# Side chains at the interface of a nanobody and a DUF2007 protein

The target is a DUF2007 domain-containing protein.

Target sequence: MEIVLSMEQKNLQRVKDILLKDDVVSRASIVFKEAKGLTGKEGFYCYISGSEEQCKKALEKVKMKNEKTGEVTELAKEVSSKEKEEVVSKIKEEEDKALEGFGGIFQE

Starting nanobody, numbered sequentially along the chain: EVQLVESGGGLVQPGGSLRLSCAASGFDFDNYRMSWVRQAPGKGLEWVATITSGGIFTDYVDSVQGRFTISRDNAKKSLYLQMNSLRAEDTAVYYCARNSTFYPGYGARFDKRGQGTLVTVSS

Here is the predicted structure of the unmutated complex.
């Protein structure tokens, strides 16, 4: 399962702390990329590839609920299917260029 | 340009220990799961261990479980493998490898490796 989250730069470090330190989510493949270089938008994307459990927990963890007020603060949001396809395509393109520049190594 | 440079290999007696290091440059090291893979003489590549990008979780091939410890220092952009209780069967070239972003499995799909460092375990 794959998801892409978007966030403002001010939330980047908090989202990193939440996701990369979580017992379940941190086992997934997680990558943060500046949006300007991928789509021309401001802020950051987080690409997550993992189990359904890992991806669902990531989505829950970025929606902080204030227990006193019941207010939900979204540190990051899941992008639309179309924006997800664009982001994944751009990250894959960048990864492929790195392989070509170093002569490709081993892959299955 | 993405570079991975391994060091710390050498000749060691059975039961001994070695610590391998890998210096990473040219990419955002903190974003990637990292692995050690090895190739024994005349054999194919074998996955040894993986550590998640934040360093929270590690996994190992059964034959090294409890003897080897993978670690990373994201501030120094470095990956490590502490190898204890070494056996002749651990003799191999050890490679530092970067896991692919798109495959969640630990033991497969590496898109970059270094030149390797030779570990010889012999009396």
């Amino acid at each position: 399962m794959e998801i892409v989250l978007s966030m403002e730069q001010k939330n980047l470090q908090r989202v990193k702390d939440i996701l990369l330190k979580d017992d379940v989510v941190s086992r997934a493949s997680i990558v943060f990329k500046e949006a300007k270089g991928l789509t021309g938008k401001e802020g950051f994307y987080c690409y997550i590839s993992g189990s359904e459990e890992q991806c669902k927990k990531a989505l829950e963890k970025v929606k902080m609920k204030n227990e006193k007020t019941g207010e939900v603060t979204e540190l990051a949001k899941e992008v639309s299917s179309k924006e997800k396809e664009e982001v994944v395509s751009k990250i894959k393109e960048e990864e492929d260029k790195a392989l070509e520049g170093f002569g490709g190594i081993f892959q299955e | 340009e993405v570079q991975l440079v391994e060091s710390g290999g050498g000749l060691v007696q059975p039961g001994g220990s070695l610590r391998l290091s890998c210096a990473a440059s040219g990419f955002d090291f903190d974003n990637y799961r990292m692995s050690w893979v090895r190739q024994a003489p005349g054999k194919g590549l074998e996955w040894v261990a993986t550590i998640t990008s934040g360093g929270i979780f590690t996994d190992y091939v059964d034959s090294v479980q409890g003897r080897f410890t993978i670690s990373r220092d994201n501030a120094k952009k470095s990956l490590y493998l502490q190898m204890n209780s070494l056996r002749a069967e651990d003799t191999a070239v050890y490679y530092c490898a970067r896991n692919s972003t798109f495959y969640p499995g630990y033991g497969a799909r590496f898109d970059k490796r270094g030149q390797g460092t030779l570990v010889t375990v012999s009396s």

All structures and binding effects here are model predictions, so experiments might show something different.

## CDR3 and its neighbouring loops

The first trial combines p.Pro104Asn and p.Lys112Tyr in the binder's CDR3. The predicted interaction loses strength against the template, meaning the best design so far, which for now is the starting sequence. Pro104 only grazes target Ser49 and Gly50, while Lys112 rests against target Phe102. The variant has no reliable pose, so its contacts cannot tell us which substitution is responsible.

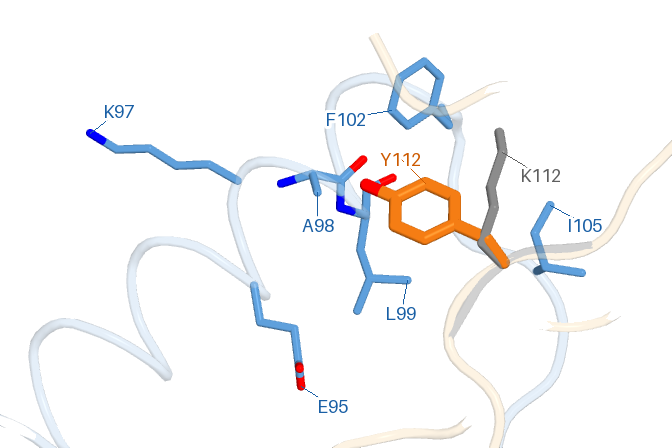
The p.Lys112Tyr substitution, laid onto the template's pose near target Ala98, Leu99 and Phe102, with the old side chain in gray, the new one in orange and target residues in blue. Each close-up shows one of several predicted models, with close polar atoms joined by dashes; the description keeps to bonds found in a majority of the models.

With p.Phe57Asp in CDR2, predicted affinity falls relative to the template. The phenyl ring lies against target Asp23, Ser26 and Arg27, whereas the aspartate variant cannot be placed with confidence. Losing a broad packing surface probably hurts, as may bringing a negative charge close to target Asp23.

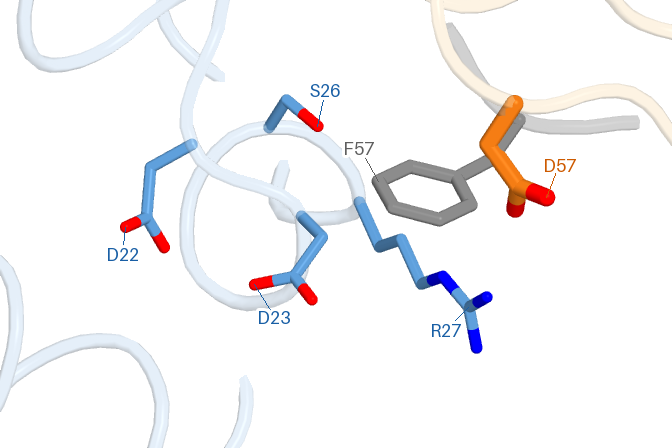
The p.Phe57Asp substitution beside target Asp23, Ser26 and Arg27.

For p.Tyr32Trp in CDR1 together with p.Thr101Ser in CDR3, the computed change in binding is a large decrease. Tyr32 sits at the fringe of target Lys33 and Glu95. Thr101 is much more involved: its backbone hydrogen-bonds to target Ser29 and Glu95, its hydroxyl also bonds to Glu95, and it nestles against target Val31 and Tyr47. Serine's missing methyl group or tryptophan's bulk could spoil the fit, but no dependable pose emerges to distinguish them.

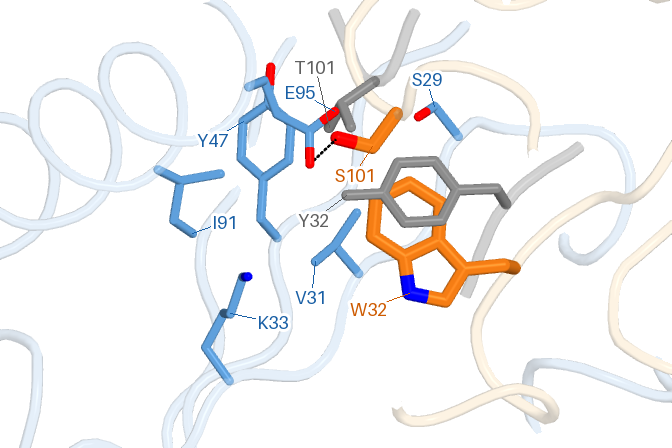
The p.Thr101Ser and p.Tyr32Trp substitutions with target Val31, Lys33, Tyr47 and Glu95.

## Along the target helix at Glu95 and Leu99

The sequence containing p.Asp111Asn in CDR3 is predicted to bind far more tightly, and it becomes the template. Asp111 touches target Leu99 but holds its negative charge close to target Glu95. Asparagine is nearly the same size, is neutral, and hydrogen-bonds to that glutamate. The likely explanation is that a repulsion has become an attraction with little change in shape.

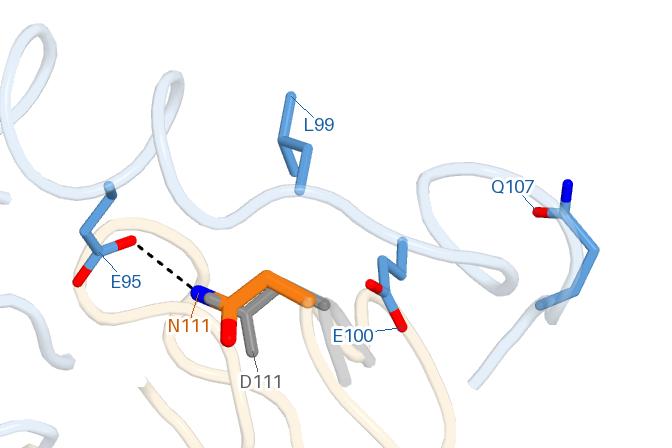
The p.Asp111Asn substitution near target Glu95 and Leu99.

Pairing p.Ile56Gly in CDR2 with p.Thr101Pro makes the modelled interaction much weaker than the template's, and leaves the pose uncertain. Ile56 only brushes target Leu20, Lys21 and Ser26. Proline lacks both the backbone NH and the hydroxyl of Thr101, so it probably disrupts the hydrogen bonding to target Ser29 and Glu95, although a more flexible CDR2 could also contribute.

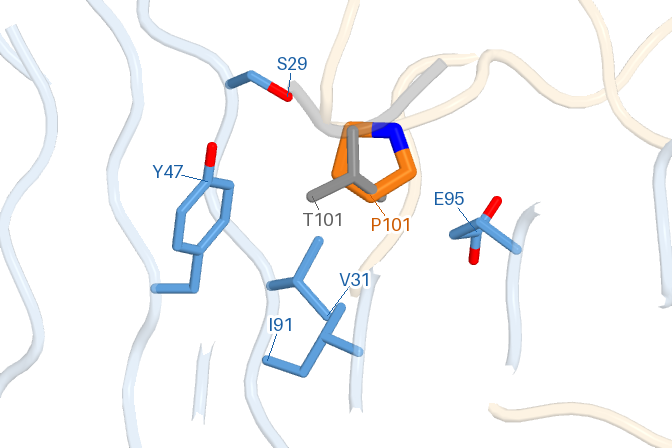
The p.Thr101Pro substitution among target Ser29, Val31, Tyr47 and Glu95.

With p.Thr58Ala in CDR2 and p.Lys112Leu in CDR3, predicted affinity rises, and both substitutions join Asn111 in the template. Neither residue at position 58 keeps a lasting contact with the target. Lys112, which in the preceding template just skims target Ala98, gives way to a leucine that sits against target Leu99.

That hydrophobic pairing is a plausible source of the gain, though the trial does not separate the substitutions. Some contacts disappear along the way: the backbone bond from Thr101 to target Glu95, the packing of binder Phe102 against Glu95, and that of binder Arg113 against target Phe102.

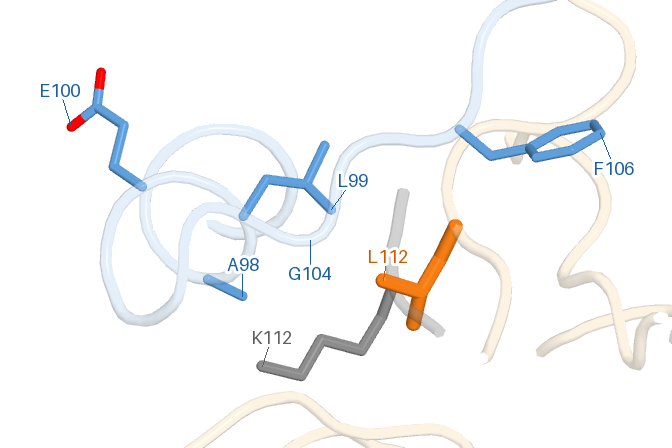
The p.Lys112Leu substitution beside target Ala98 and Leu99.

## CDR1 and CDR2, from target Leu20 to Lys33

For p.Arg33Glu in CDR1 with p.Ser53Met in CDR2, the predicted effect on binding is a steep decrease. Arg33 leans on target Ser29, and Ser53 makes only glancing contact with target Leu20 and Ile30. The variant yields no trustworthy pose. Either the charge reversal or crowding by the longer methionine could be at fault.

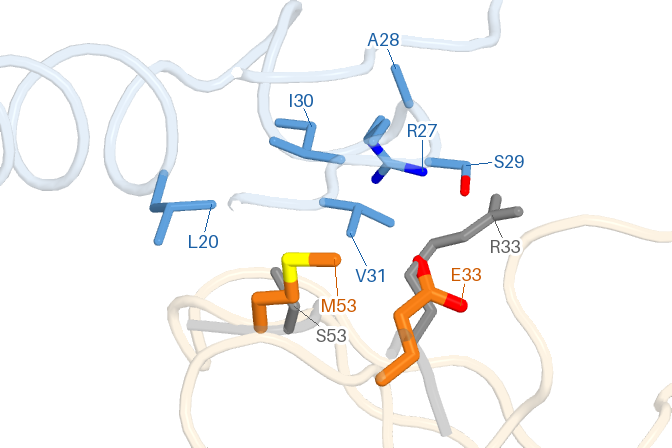
The p.Arg33Glu and p.Ser53Met substitutions with target Leu20, Ser29 and Ile30.

The sequence carrying p.Asn31Leu in CDR1 is expected to bind far more loosely than the template. Asn31 lies against target Val31 and hydrogen-bonds to the backbone of target Phe32, in a strand. Leucine is similar in size, but its side chain cannot make that bond. Although the new pose is uncertain, the result suggests that this strand needs a polar partner.

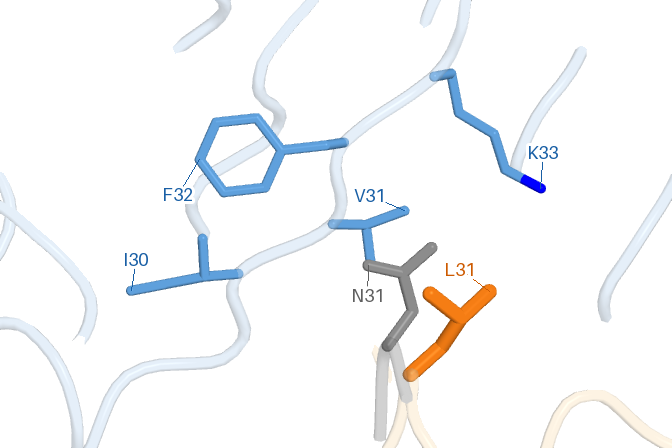
The p.Asn31Leu substitution beside target Val31 and Phe32.

The interaction made by the p.Phe57Asn variant loses a great deal of predicted strength. In this template, Phe57 rests on target Arg27. Asparagine keeps that contact and adds hydrogen bonds to target Asp23 and Ser26, while binder Thr101 and Phe102 recover their lost contacts with target Glu95. These contacts do not explain the loss. Perhaps the new bonds, which must compete with water, are worth less than an aromatic face against arginine.

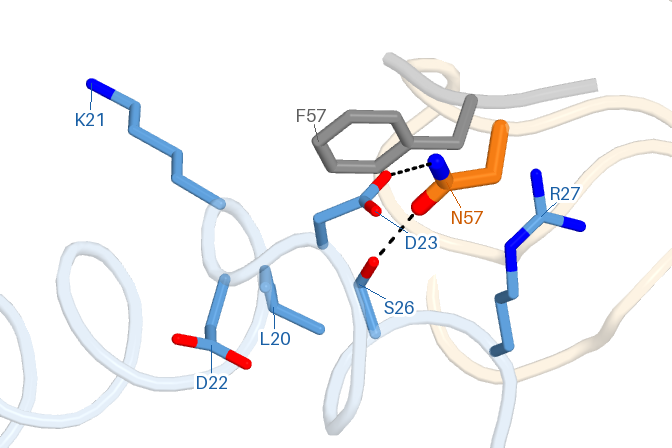
The p.Phe57Asn substitution with target Asp23, Ser26 and Arg27.

For p.Gly54Ala in CDR2, computed affinity stays about level, and the template keeps its glycine. Gly54 has no persistent contact, whereas alanine's methyl group reaches target Leu20. The pose shifts too, with binder Tyr32 meeting target Val31 and bonding to Lys33, and binder Phe102 touching target Glu95. The added contacts bring no clear net benefit.

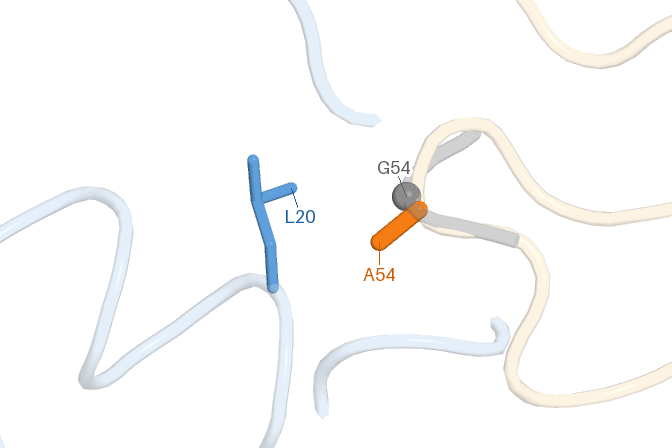
The p.Gly54Ala substitution next to target Leu20.

## Aromatic side chains in CDR2 and CDR3

Combining p.Asp59Gly in CDR2 with p.Tyr103Phe in CDR3 gives a large decrease in predicted binding. Asp59 has no stable partner on the target, and Tyr103 only just reaches target Ser49. Such slight contacts do not account for the result, and the variant has no reliable pose to inspect.

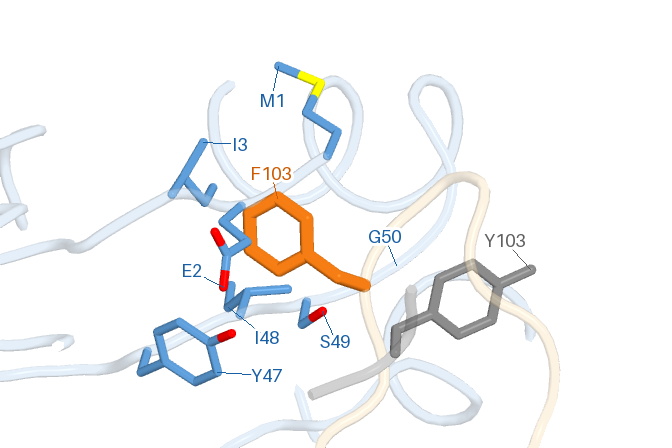
The p.Tyr103Phe substitution, laid onto the template's pose near target Tyr47, Ser49 and Gly50.

The sequence with p.Phe57Met and the CDR3 substitution p.Phe110Leu is modelled to bind more loosely than the template. Met57 retains the contact with target Arg27 and adds Asp23, while Leu110 still meets target Phe106. Elsewhere, binder Asp28 gains a salt bridge to target Lys33, and binder Ser100 and the Thr101 backbone gain hydrogen bonds to target Glu95. Flat rings may fit these sites better than their replacements, but neither substitution is tested alone.

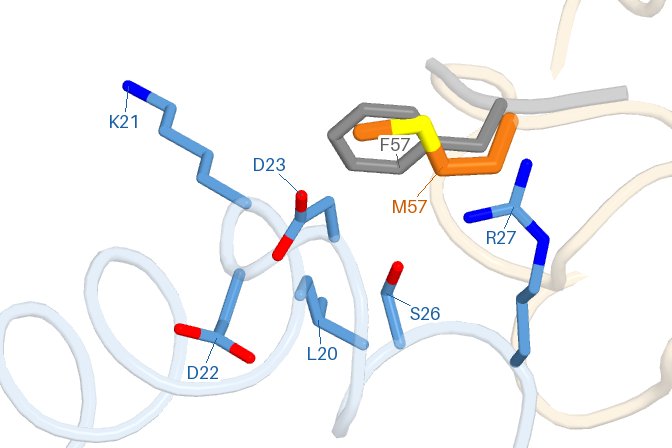
The p.Phe57Met substitution beside target Asp23 and Arg27.

With p.Phe57His and p.Asp59Lys, the predicted interaction weakens. Where phenylalanine simply lies on target Arg27, histidine both touches and hydrogen-bonds to target Asp23, Ser26 and Arg27. Position 59 remains without a steady partner. As with asparagine, polar contacts at 57 seem a poor exchange for the phenyl ring, though the charge reversal at 59 may share the blame.

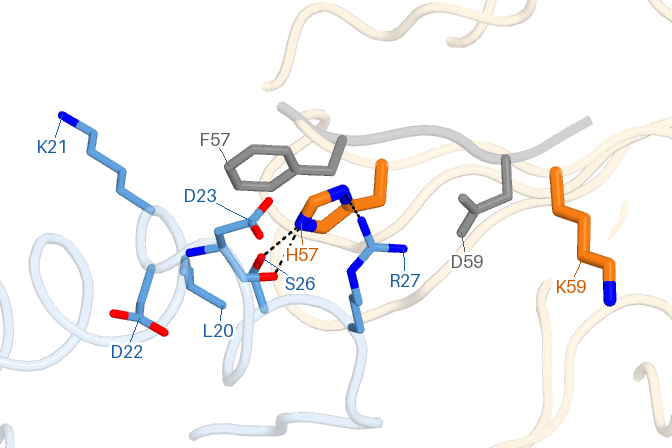
The p.Phe57His and p.Asp59Lys substitutions with target Asp23, Ser26 and Arg27.

For p.Tyr103Phe alone, predicted affinity is roughly unchanged, and the template stays as it is. Removing the hydroxyl trades a faint contact with target Ser49 for a faint one with Ser29. This points to p.Asp59Gly, alone or in combination, as the cause of the earlier pair's large loss, possibly because glycine loosens the structure around CDR2.

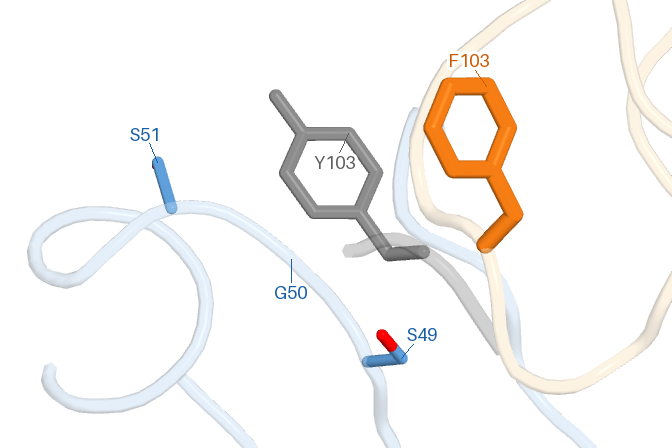
The p.Tyr103Phe substitution near target Ser49, Gly50 and Ser51.

For p.Phe57Thr with p.Asp59Trp, the computed change in binding is a decrease. Threonine keeps the contact with target Arg27, and tryptophan brings the previously unengaged position 59 against the same arginine. A ring supplied from nearby apparently does not replace the one at 57, although tryptophan could carry a cost of its own.

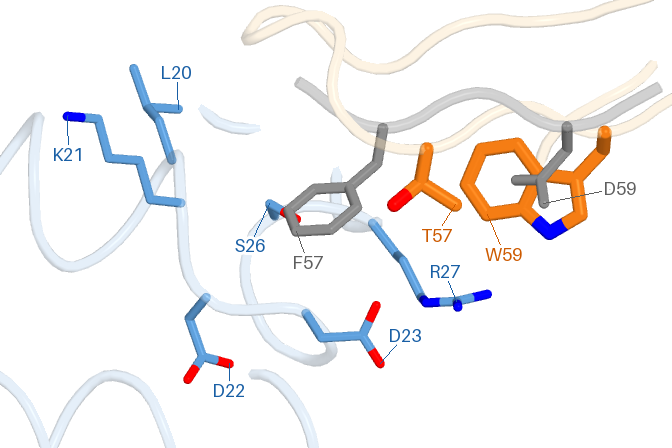
The p.Phe57Thr and p.Asp59Trp substitutions with target Ser26 and Arg27.

## Around target Phe106, Ser29 and Val31

The sequence containing p.Gly54Lys and p.Phe110Asn is predicted to bind much more loosely than the template. Phe110 normally lies against target Phe106, a hydrophobic partner for which a small amide is probably ill suited. Lysine also adds bulk and charge where glycine has no regular contact. The pose is unresolved, and either change could matter.

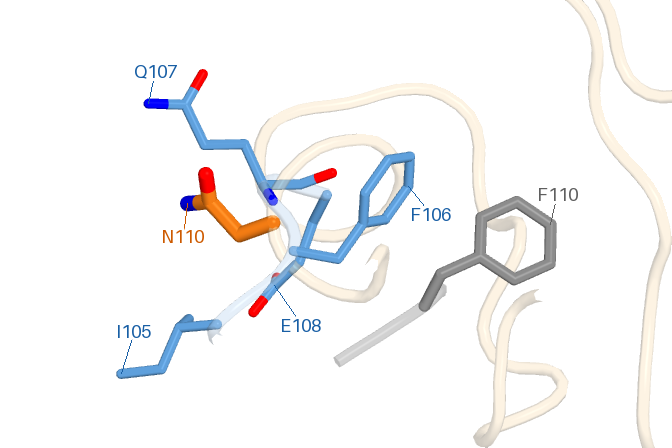
The p.Phe110Asn substitution, laid onto the template's pose near target Ile105 and Phe106.

With p.Arg33Leu and p.Asn111Asp, the modelled interaction loses much of its strength, and no convincing pose emerges. The substitutions remove the arginine that rests on target Ser29 and the amide that bonds to target Glu95. Renewed repulsion from Asp111 would agree with the earlier single substitution there, while the share due to Leu33 is unknown.

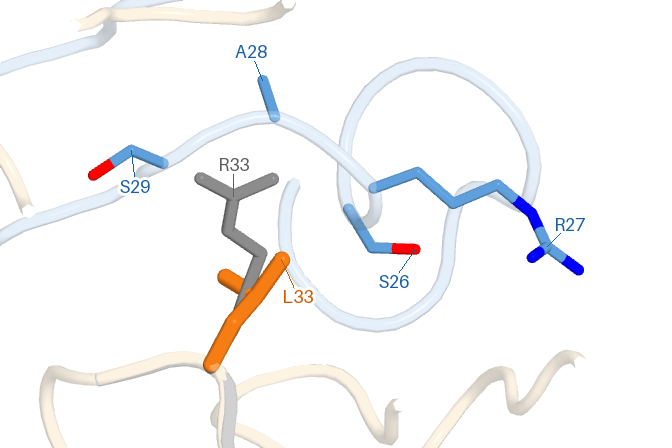
The p.Arg33Leu substitution, laid onto the template's pose near target Arg27, Ala28 and Ser29.

For p.Asn31Lys with p.Gly54Ser, predicted affinity falls sharply. Lys31 merely grazes target Ile30, Val31 and Phe32, giving up asparagine's close packing and its bond to the target backbone. Ser54 picks up a light touch on target Leu20. New backbone bonds from binder Ala58 to target Arg27 and from Thr101 to target Glu95 do not compensate, nor does binder Phe102 meeting Glu95. Together with the leucine result, this suggests that Asn31 fits the strand specifically, though serine may contribute to the loss.

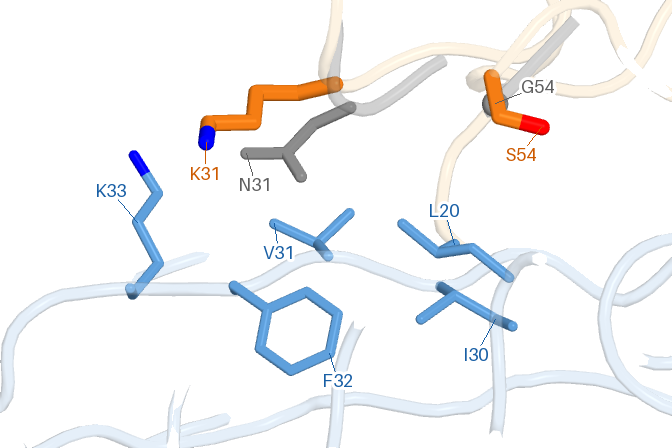
The p.Asn31Lys and p.Gly54Ser substitutions with target Leu20, Val31 and Phe32.

## The interface as a whole

The best design overall carries p.Thr58Ala, p.Asp111Asn and p.Lys112Leu. It is predicted to bind far more tightly than the start, and its interface is modelled with confidence.

Final sequence: EVQLVESGGGLVQPGGSLRLSCAASGFDFDNYRMSWVRQAPGKGLEWVATITSGGIFADYVDSVQGRFTISRDNAKKSLYLQMNSLRAEDTAVYYCARNSTFYPGYGARFNLRGQGTLVTVSS

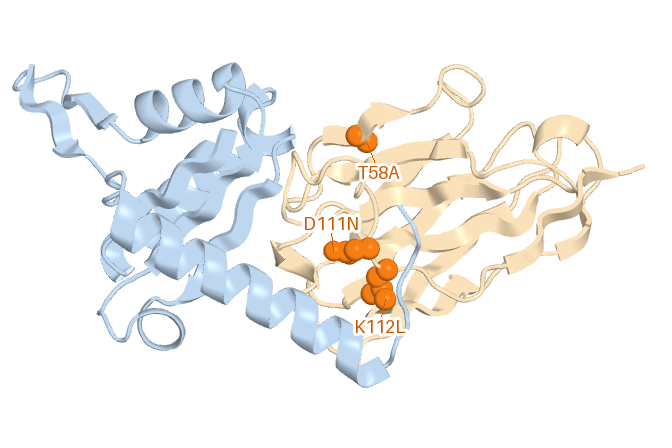
The whole final complex, with the target in pale blue, the binder in pale orange and the side chains that differ from the start as orange spheres.

Along the target helix, the predictions favor a neutral hydrogen-bonding side chain at binder position 111, facing target Glu95. Leucine at 112 appears to suit target Leu99, though it is tested only alongside Ala58. On the target's strands, they favor Asn31 for its bond to the Phe32 backbone and, on the evidence of paired substitutions, keeping Thr101 against Val31 and Tyr47 and Arg33 against Ser29.

The favored design also relies on aromatic packing. Binder Phe57, on target Arg27, is preferred to every variant that replaces it, and Phe110 seems worth keeping against target Phe106. Binder Phe102 lies against target Tyr47, Val88, Ile91 and Lys92, but is never varied. The predictions argue against a negative charge beside target Glu95, against glycine at binder position 59, and against giving up the ring at 57 for extra hydrogen bonds.